# An antibody Fv against a MarR family regulator, swap by swap

The target is a MarR family DNA-binding transcriptional regulator from Sphingomonadales, or possibly one domain of it.

Target sequence: MSDASLSGWMRALVGYVRSGEPDLTNRQMALLMIVYLTPGPHTVRGLARVLGVSKPVVTRALNTLGALGYLRRERDQDDRRNVFVVRTSSGADFLEGFKRNIRGSERGGDRDPDRRPALGQLAHAHR

The binder was an antibody Fv with a heavy chain (HC) and a light chain (LC).

Starting design: VH: EVQLVQSGAEVKKPGESLKISCKGSGYSSIYSLDGWVRQMPGKGLEWMGIIWLDDSVKRYSPSFQGQVTISADKSISTAYLQWSSLKASDTAMYYCARWGILGDPGTFWGQGTLVTVSS VL: DIQMTQSPSSLSASVGDRVTITCRASQSIFNLINWYQQKPGKAPKLLIYATSSLASGVPSRFSGSGSGTDFTLTISSLQPEDFATYYCQQDFTVPYTFGQGTKVEVK

The predicted pose of the binder on its target:
Amino acid sequence: MSDASLSGWMRALVGYVRSGEPDLTNRQMALLMIVYLTPGPHTVRGLARVLGVSKPVVTRALNTLGALGYLRRERDQDDRRNVFVVRTSSGADFLEGFKRNIRGSERGGDRDPDRRPALGQLAHAHR
Amino acid sequence: EVQLVQSGAEVKKPGESLKISCKGSGYSSIYSLDGWVRQMPGKGLEWMGIIWLDDSVKRYSPSFQGQVTISADKSISTAYLQWSSLKASDTAMYYCARWGILGDPGTFWGQGTLVTVSS
Amino acid sequence: DIQMTQSPSSLSASVGDRVTITCRASQSIFNLINWYQQKPGKAPKLLIYATSSLASGVPSRFSGSGSGTDFTLTISSLQPEDFATYYCQQDFTVPYTFGQGTKVEVK
């Protein structure tokens, strides 16, 4: 594992923290990324299996992400035991902002001329 | 390695029932999303629906809801597509496909099952 | 339901040409668009997922770009084996609709 990869991750995280966006736990971020970056449909049961955690753990993360508007839940009308996890435009916008933060960290130097936070759009990274 | 092998071609008459199969090998329950795609002669691809093989949770395209049944038997790694009463307009190629969740991001396709419905 | 509109429906090209196919979604789909190649009598083959990520074994002459609602598949230098039909597909919201396809034919 190269130290360059770990430094890139550090810069992305620092940029995220500096963005002023809600501070998600690692579990919440992983769950959000799985839902947005892999094909669905996504279920609470499926996400628990993928993350290696219990369904109540997933449900608690979904409560937080749902309150932020980044995901929503829909009950399966054909099998009431199942709950689908559905993407939102707000969650997509959040991840677009995070994606830009990652790109900034990869370019090896984020010279941010704007000290005002870029609300949900741009992030900064330094190398 | 994931492989999807579909049941053979079918020639049927209107009103008959049919169940076609898609047997997978080399995948785990975490990759057990098996989907169905229709391609009518000379036409494009149409998404029909998807099933979790592990617990049979499924979703249909609105166009196919009530027209077909998607089911699975996880003990033999097999998904099914079935009609209770075929119509001539059901004549098409039917593909099964697996959509990855984690690990390999690829989509794996069966070889297709040609269904011909004619008098 | 999200409509996926491909343009053009068909095109004629020569080996070596730069080919561009576009796909427009009826609403934002983030970056969740896939591109497939299909040759006659064969199952579709995944080329690109998540807008710009090449599937395993796909030549680097294939590239994807776009965001939100407007997406592009580009073949930088068309090869004889690239004459086929290409489909986009969104996997943002069920049903995971396909575009109508673009047939790339020899000129």
């Amino acid at each position: 594992m190269s130290d360059a990869s770990l430094s890139g991750w550090m810069r992305a995280l620092v940029g995220y923290v500096r963005s002023g966006e809600p501070d998600l736990t690692n579990r919440q971020m992983a769950l959000l990324m799985i839902v947005y970056l892999t094909p669905g449909p996504h279920t609470v049961r499926g996400l628990a299996r993928v993350l290696g955690v219990s369904k109540p753990v997933v449900t608690r993360a979904l409560n937080t992400l749902g309150a932020l508007g980044y995901l929503r839940r829909e009950r399966d009308q054909d099998d009431r035991r199942n709950v689908f996890v559905v993407r939102t435009s707000s969650g997509a916008d959040f991840l677009e902002g995070f994606k830009r933060n990652i790109r900034g960290s990869e370019r090896g130097g984020d010279r941010d001329p704007d000290r005002r936070p870029a609300l949900g759009q741009l992030a900064h990274a330094h190398r | 390695e994931v492989q999807l092998v579909q049941s053979g071609a079918e020639v049927k008459k209107p009103g008959e029932s049919l169940k076609i199969s898609c047997k997978g090998s080399g995948y785990s329950s975490i990759y057990s999303l098996d989907g169905w795609v229709r391609q009518m002669p000379g036409k494009g691809l149409e998404w029909m629906g998807i099933i979790w093989l592990d617990d049979s949770v499924k979703r249909y395209s609105p166009s196919f809801q009530g027209q077909v049944t998607i089911s699975a038997d996880k003990s033999i790694s097999t998904a099914y597509l079935q009609w209770s009463s075929l119509k001539a307009s059901d004549t098409a190629m039917y593909y099964c496909a697996r959509w990855g969740i984690l690990g390999d991001p690829g989509t794996f396709w069966g070889q297709g099952t040609l269904v011909t419905v004619s008098s | 339901d999200i409509q996926m509109t491909q343009s053009p429906s068909s095109l004629s090209a020569s080996v070596g040409d730069r080919v561009t196919i576009t796909c427009r979604a009826s609403q934002s789909i983030f970056n969740l668009i896939n591109w497939y190649q299909q040759k006659p009598g064969k199952a579709p083959k995944l080329l690109i997922y998540a807008t710009s990520s090449l599937a395993s074994g796909v030549p680097s002459r294939f590239s994807g770009s776009g965001s939100g609602t407007d997406f592009t598949l580009t073949i930088s230098s068309l090869q004889p084996e690239d004459f086929a039909t290409y489909y986009c597909q969104q996997d943002f919201t069920v049903p995971y609709t396909f575009g109508q396809g673009t047939k790339v034919e020899v000129k």

The site centred on a target loop running from T38 to P41. Around it lay helical patches at Y36, at R49 and V50, and at A92, along with a strand carrying F84 and a loop carrying R87. Binder residues are marked HC or LC, and unmarked residues belong to the target. Numbering runs sequentially along each chain and follows no antibody scheme.

All structures and outcomes here were computed from modelled interfaces, and none was measured.

## Trial 1: HC 100 and LC 92

The swaps were G to V at HC position 100 and F to L at LC position 92. HC G100 had no steady target contact. LC F92 lay against Y36 and R87 and made a backbone hydrogen bond with R87.

With both swaps in place, predicted binding fell, and the starting design remained the running best. The variant could not be placed reliably on the target. Valine may have constrained CDR-H3, or leucine may have covered less surface than the ring, but the effects could not be separated.

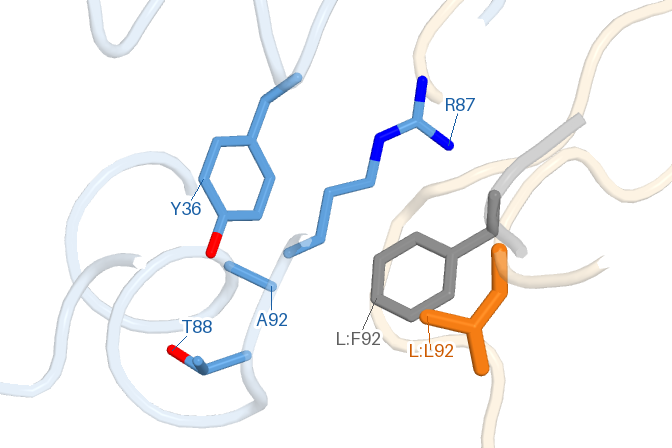
The LC F to L swap at position 92 near Y36, R87 and A92, with the old side chain gray, the new one orange and target residues blue. In every panel, a dashed line is a polar contact in that particular model; some don't hold up in repeat predictions, and the text doesn't count them.

## Trial 2: HC 52 and LC 32

This trial combined W to S at HC position 52 with L to Y at LC position 32. HC W52 only grazed P41, while LC L32 rested on Y36 and R87.

Swapping in the pair gave a stronger predicted binder, which became the running best. HC S52 made no lasting contact. LC Y32 kept the leucine's packing and added a hydrogen bond to the backbone of Y36. Elsewhere, HC V57 reached P41, HC Q65 bonded to D78, and LC F30 shifted from L95 and E96 toward S89.

Tyrosine offers a flat packing surface with a polar tip, which plausibly suited this spot. Removing the bulky tryptophan may also have helped, so neither swap earned sole credit.

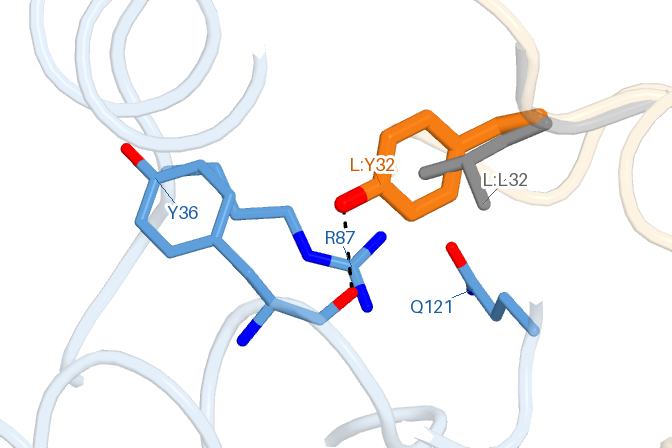
The LC L to Y swap at position 32 beside Y36 and R87, with the old binder laid onto the new pose.

## Trial 3: LC 30 and LC 92

Here F went to L at LC position 30, and F to Y at LC position 92. LC F30 covered S89, A92 and D93 on a target helix. LC F92 packed against R87 and shared a backbone hydrogen bond with it.

When these swaps were applied, predicted binding went down, and both were dropped. LC L30 touched only S89, and LC Y92 kept the backbone bond but lost its packing. Thinner contact at either position could have been responsible.

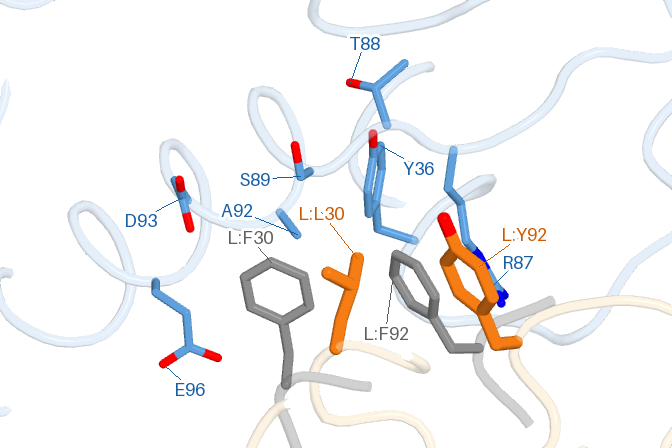
The LC swaps F to L at position 30 and F to Y at position 92, with R87, S89, A92 and D93.

## Trial 4: HC 31 and LC 91

The swaps were Y to E at HC position 31 and D to S at LC position 91. HC Y31 leaned on R49 and V50, and LC D91 made a backbone hydrogen bond with R87.

As a variant of the running best, this was a weaker predicted binder and was set aside. No trustworthy pose emerged. Glutamate near an arginine can look attractive, but it would replace a ring's cover of V50 with a charge. The LC swap may equally have disturbed the loop facing R87.

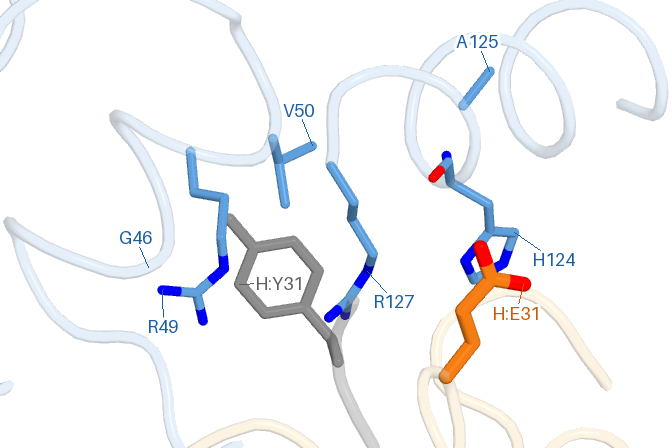
The HC Y to E swap at position 31, with G46, R49 and V50.

## Trial 5: LC 53 and LC 92

This trial paired S to Y at LC position 53 with F to L at LC position 92. LC S53 had no regular partner on the target, while LC F92 held R87 through packing and a backbone bond.

With these swaps in place, predicted binding fell sharply, and neither was kept. The pose was too uncertain to read. Leucine at LC position 92 had now appeared in two losing variants, which cast suspicion on it, although it was never tested alone.

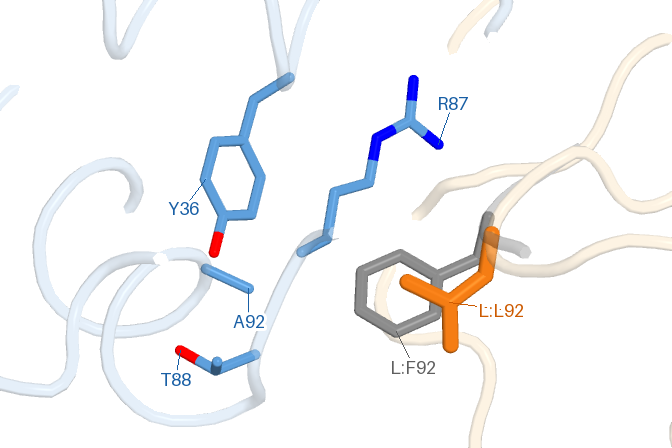
The LC F to L swap at position 92, with Y36, R87, T88 and A92.

## Trial 6: HC 33 and LC 32

The swaps were L to V at HC position 33 and Y to W at LC position 32. HC L33 sat against P39. LC Y32 packed against Y36 and R87 and bonded to the Y36 backbone.

Swapping in these residues left a much weaker predicted binder with no dependable pose, so the running best stood. Tryptophan is larger than tyrosine and lacks its hydroxyl, so it may have disrupted the fit at Y36. The shorter valine might also have lost contact with P39.

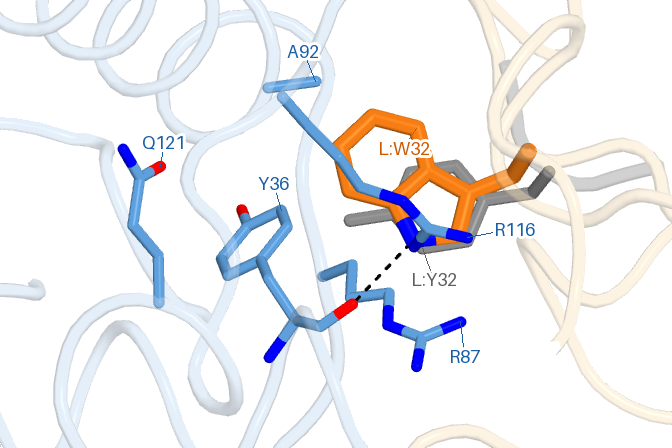
The LC Y to W swap at position 32, with Y36, R87 and A92.

## Trial 7: LC 30

The only swap was F to H at LC position 30, where phenylalanine lay across S89, A92 and D93.

When it was applied, predicted binding went up, and the variant became the running best. LC H30 still packed against S89 and A92, gave up D93, and formed a hydrogen bond with S89. Histidine keeps a flat ring while adding nitrogens that can hydrogen-bond. That probably suited this partly polar helix surface better than a purely hydrophobic side chain did.

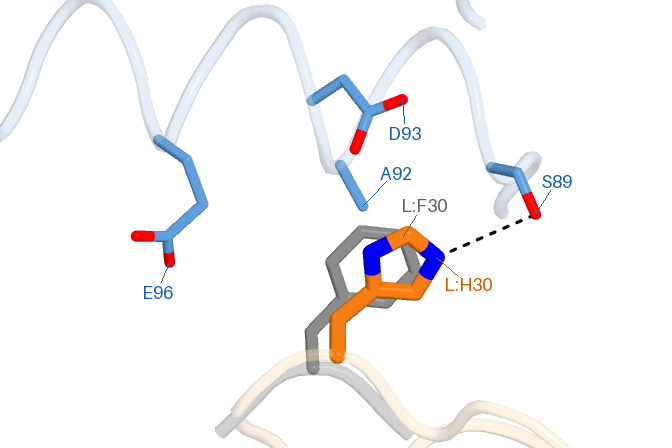
The LC F to H swap at position 30, with S89, A92, D93 and E96.

## Trial 8: LC 96

This trial changed Y to W at LC position 96. The tyrosine touched P39 and hydrogen-bonded to the backbone of G40.

The variant was a weaker predicted binder than the running best and was not kept. LC W96 retained the P39 contact but lost the bond. HC I50 also came away from P39 and G40, although HC Y31 gained I34 and T38. The likely cost was the missing hydroxyl, which had given the target loop's backbone a polar partner.

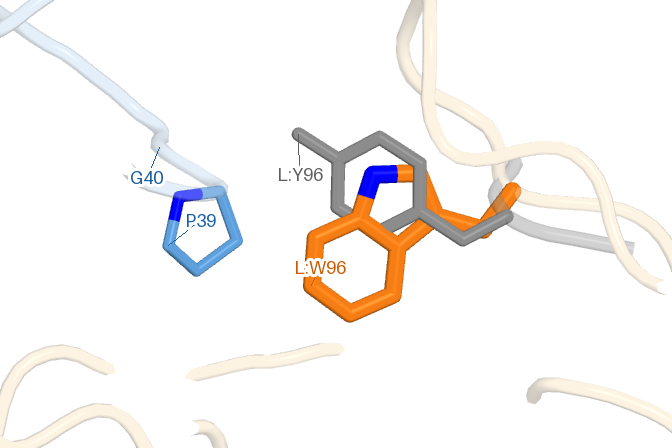
The LC Y to W swap at position 96, with P39 and G40.

## Trial 9: HC 101

The swap was I to L at HC position 101, in CDR-H3, where isoleucine rested against T38.

With leucine in place, predicted binding fell, and isoleucine stayed. HC L101 touched both T38 and V50, while LC F92 lost contact with A92. These changes did not clearly explain the result. Reaching an extra target residue was no guarantee of improvement.

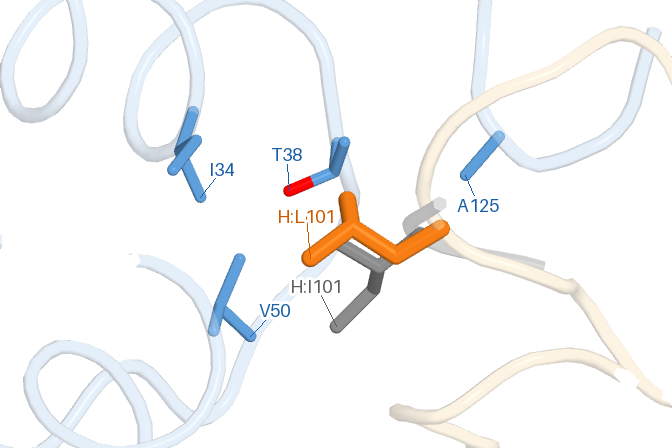
The HC I to L swap at position 101, with I34, T38 and V50.

## Trial 10: HC 50 and LC 53

Here I went to R at HC position 50, and S to L at LC position 53. HC I50 lay along P39, G40 and P41, whereas LC S53 had no steady contact.

Swapping in the pair left a far weaker predicted binder, and it was discarded. No convincing pose was found. A long, charged arginine would plausibly fit badly against this uncharged, proline-rich loop. However, both variants that put a larger residue at LC position 53 fared very poorly, so that swap could not be cleared.

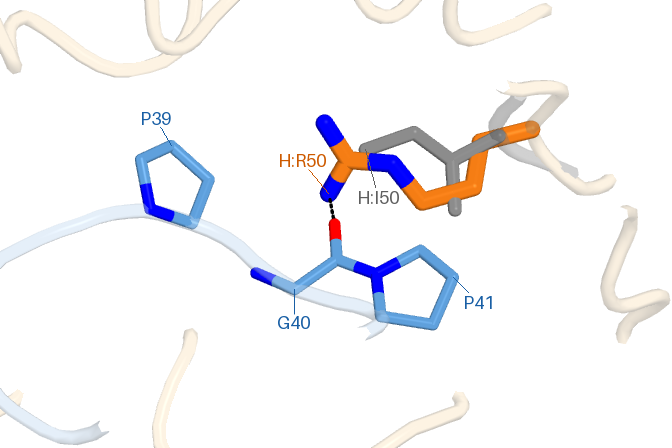
The HC I to R swap at position 50, with P39, G40 and P41.

## Trial 11: HC 33

The swap was L to E at HC position 33, where leucine packed against P39 and G40.

When it was applied, predicted binding went down steeply, and the running best was unchanged. HC E33 touched only G40, and HC I101 and HC L102 lost T38 and V50, respectively. A new salt bridge from HC R59 to E74 and a bond from LC Y96 to the P39 backbone did not compensate. The carboxylate probably paid for shedding water beside a loop with no positive charge to balance it.

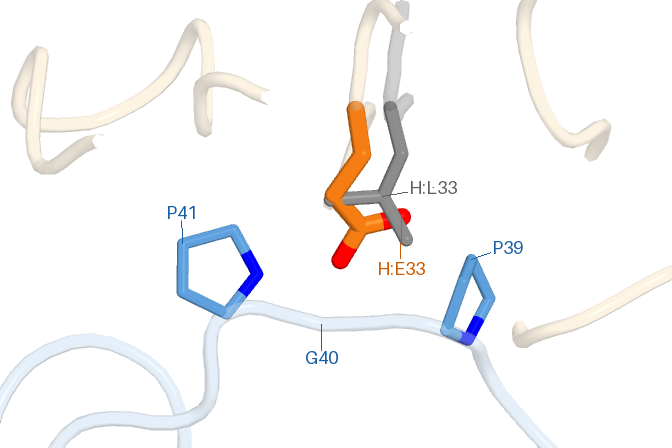
The HC L to E swap at position 33, with P39, G40 and P41.

## Trial 12: HC 102 and LC 92

This trial combined L to F at HC position 102 with F to Y at LC position 92. HC L102 touched V50. LC F92 packed against R87 and A92 and kept its backbone bond with R87.

As a variant of the running best, this was a weaker predicted binder and was not carried forward. HC F102 still touched V50, and LC Y92 held R87 but lost A92. As in trial 3, tyrosine there packed less widely than phenylalanine, though again a second swap could have contributed.

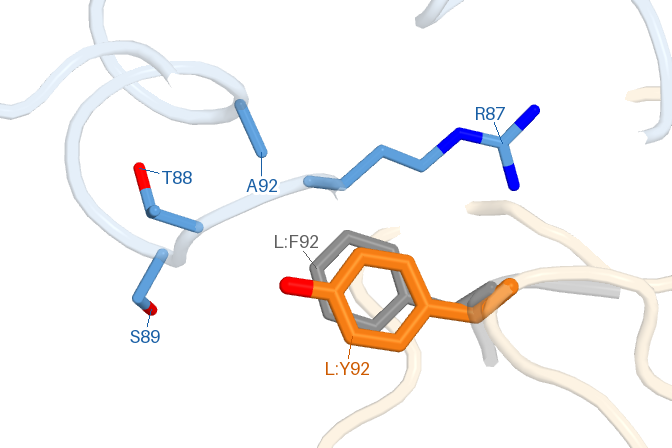
The LC F to Y swap at position 92, with R87, S89 and A92.

## Trial 13: HC 33

The swap was L to T at HC position 33. The leucine sat against P39 and G40 without making a hydrogen bond.

With threonine in place, predicted binding rose greatly, and this became the running best. HC T33 kept the P39 packing and bonded to the backbone of G40. The pose shifted, bringing HC I30 onto V50, HC Y31 onto T38 and HC D55 against R49, while HC I50 left P39 and G40.

Threonine probably worked because it is small, neutral and able to both pack and hydrogen-bond. Glutamate had brought a charge, and valine, tried only alongside another swap, has a similar shape but no hydroxyl.

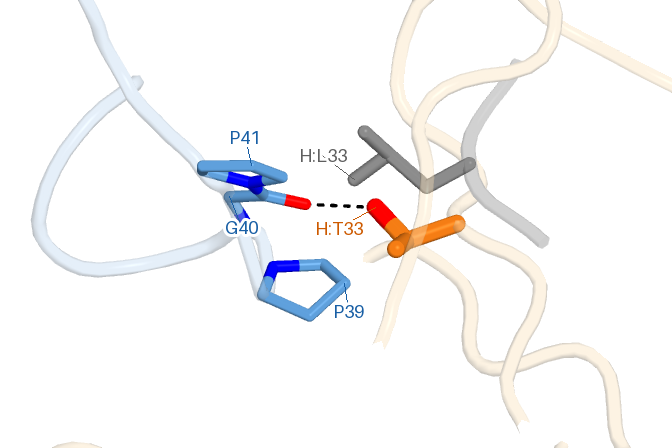
The HC L to T swap at position 33, with P39, G40 and P41.

## Trial 14: HC 100

This trial changed G to A at HC position 100, where glycine only brushed P39.

Swapping in alanine left a weaker predicted binder, so glycine stayed. HC A100 made no consistent contact, and the pose moved. HC I30 lost V50, HC Y31 lost T38, and HC L102 traded L37 for V50. Glycine may allow a backbone shape or close approach that larger residues hinder, which would also fit the valine variant in trial 1.

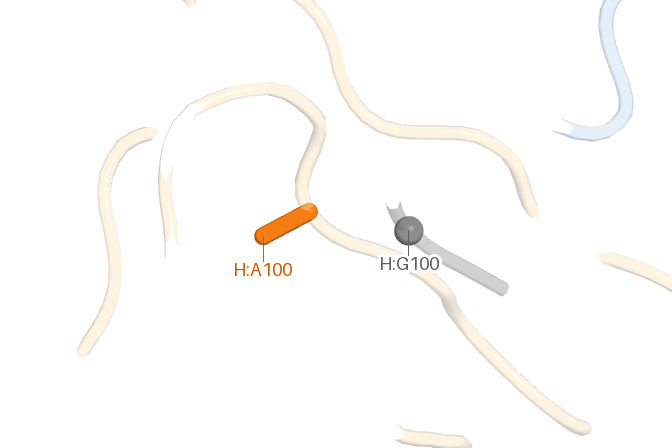
The HC G to A swap at position 100, with the old binder laid onto the new pose and no target residue close enough to draw.

## The final design

The best design overall came from trial 13. It carried W to S at HC position 52, L to T at HC position 33, L to Y at LC position 32 and F to H at LC position 30. Its modelled interface was confident, and its predicted binding was far better than at the start.

Final design: VH: EVQLVQSGAEVKKPGESLKISCKGSGYSSIYSTDGWVRQMPGKGLEWMGIISLDDSVKRYSPSFQGQVTISADKSISTAYLQWSSLKASDTAMYYCARWGILGDPGTFWGQGTLVTVSS VL: DIQMTQSPSSLSASVGDRVTITCRASQSIHNYINWYQQKPGKAPKLLIYATSSLASGVPSRFSGSGSGTDFTLTISSLQPEDFATYYCQQDFTVPYTFGQGTKVEVK

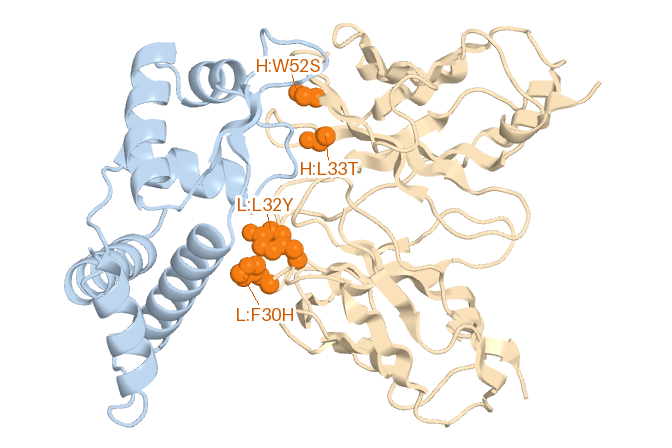
The whole final complex, with the target pale blue, the binder pale orange and side chains that differ from the start as orange spheres.

## What this target wants from a binder

The predictions favored neutral side chains that pack while offering a hydrogen bond. At the P39 to P41 loop, that meant a small hydroxyl-bearing residue at HC T33 and a tyrosine at LC Y96, with HC W99, HC I50 and HC V57 covering the prolines. Along Y36, R87 and S89, it meant the polar rings of LC Y32 and LC H30, beside the plain ring of LC F92 and backbone bonds to R87 from LC D91 and LC F92.

Hydrophobic HC I30 and HC Y31 covered V50, and HC L102 met L37. Charges sat where they had partners, with HC D54 and HC D55 at R49 and HC R59 at E74.

The predictions argued against glutamate at HC position 33, tryptophan at LC position 96, leucine at HC position 101 and replacing HC G100. More tentatively, because the evidence came from paired swaps, they disfavored arginine at HC position 50, glutamate at HC position 31, tryptophan at LC position 32, enlarging LC S53 and replacing LC F92.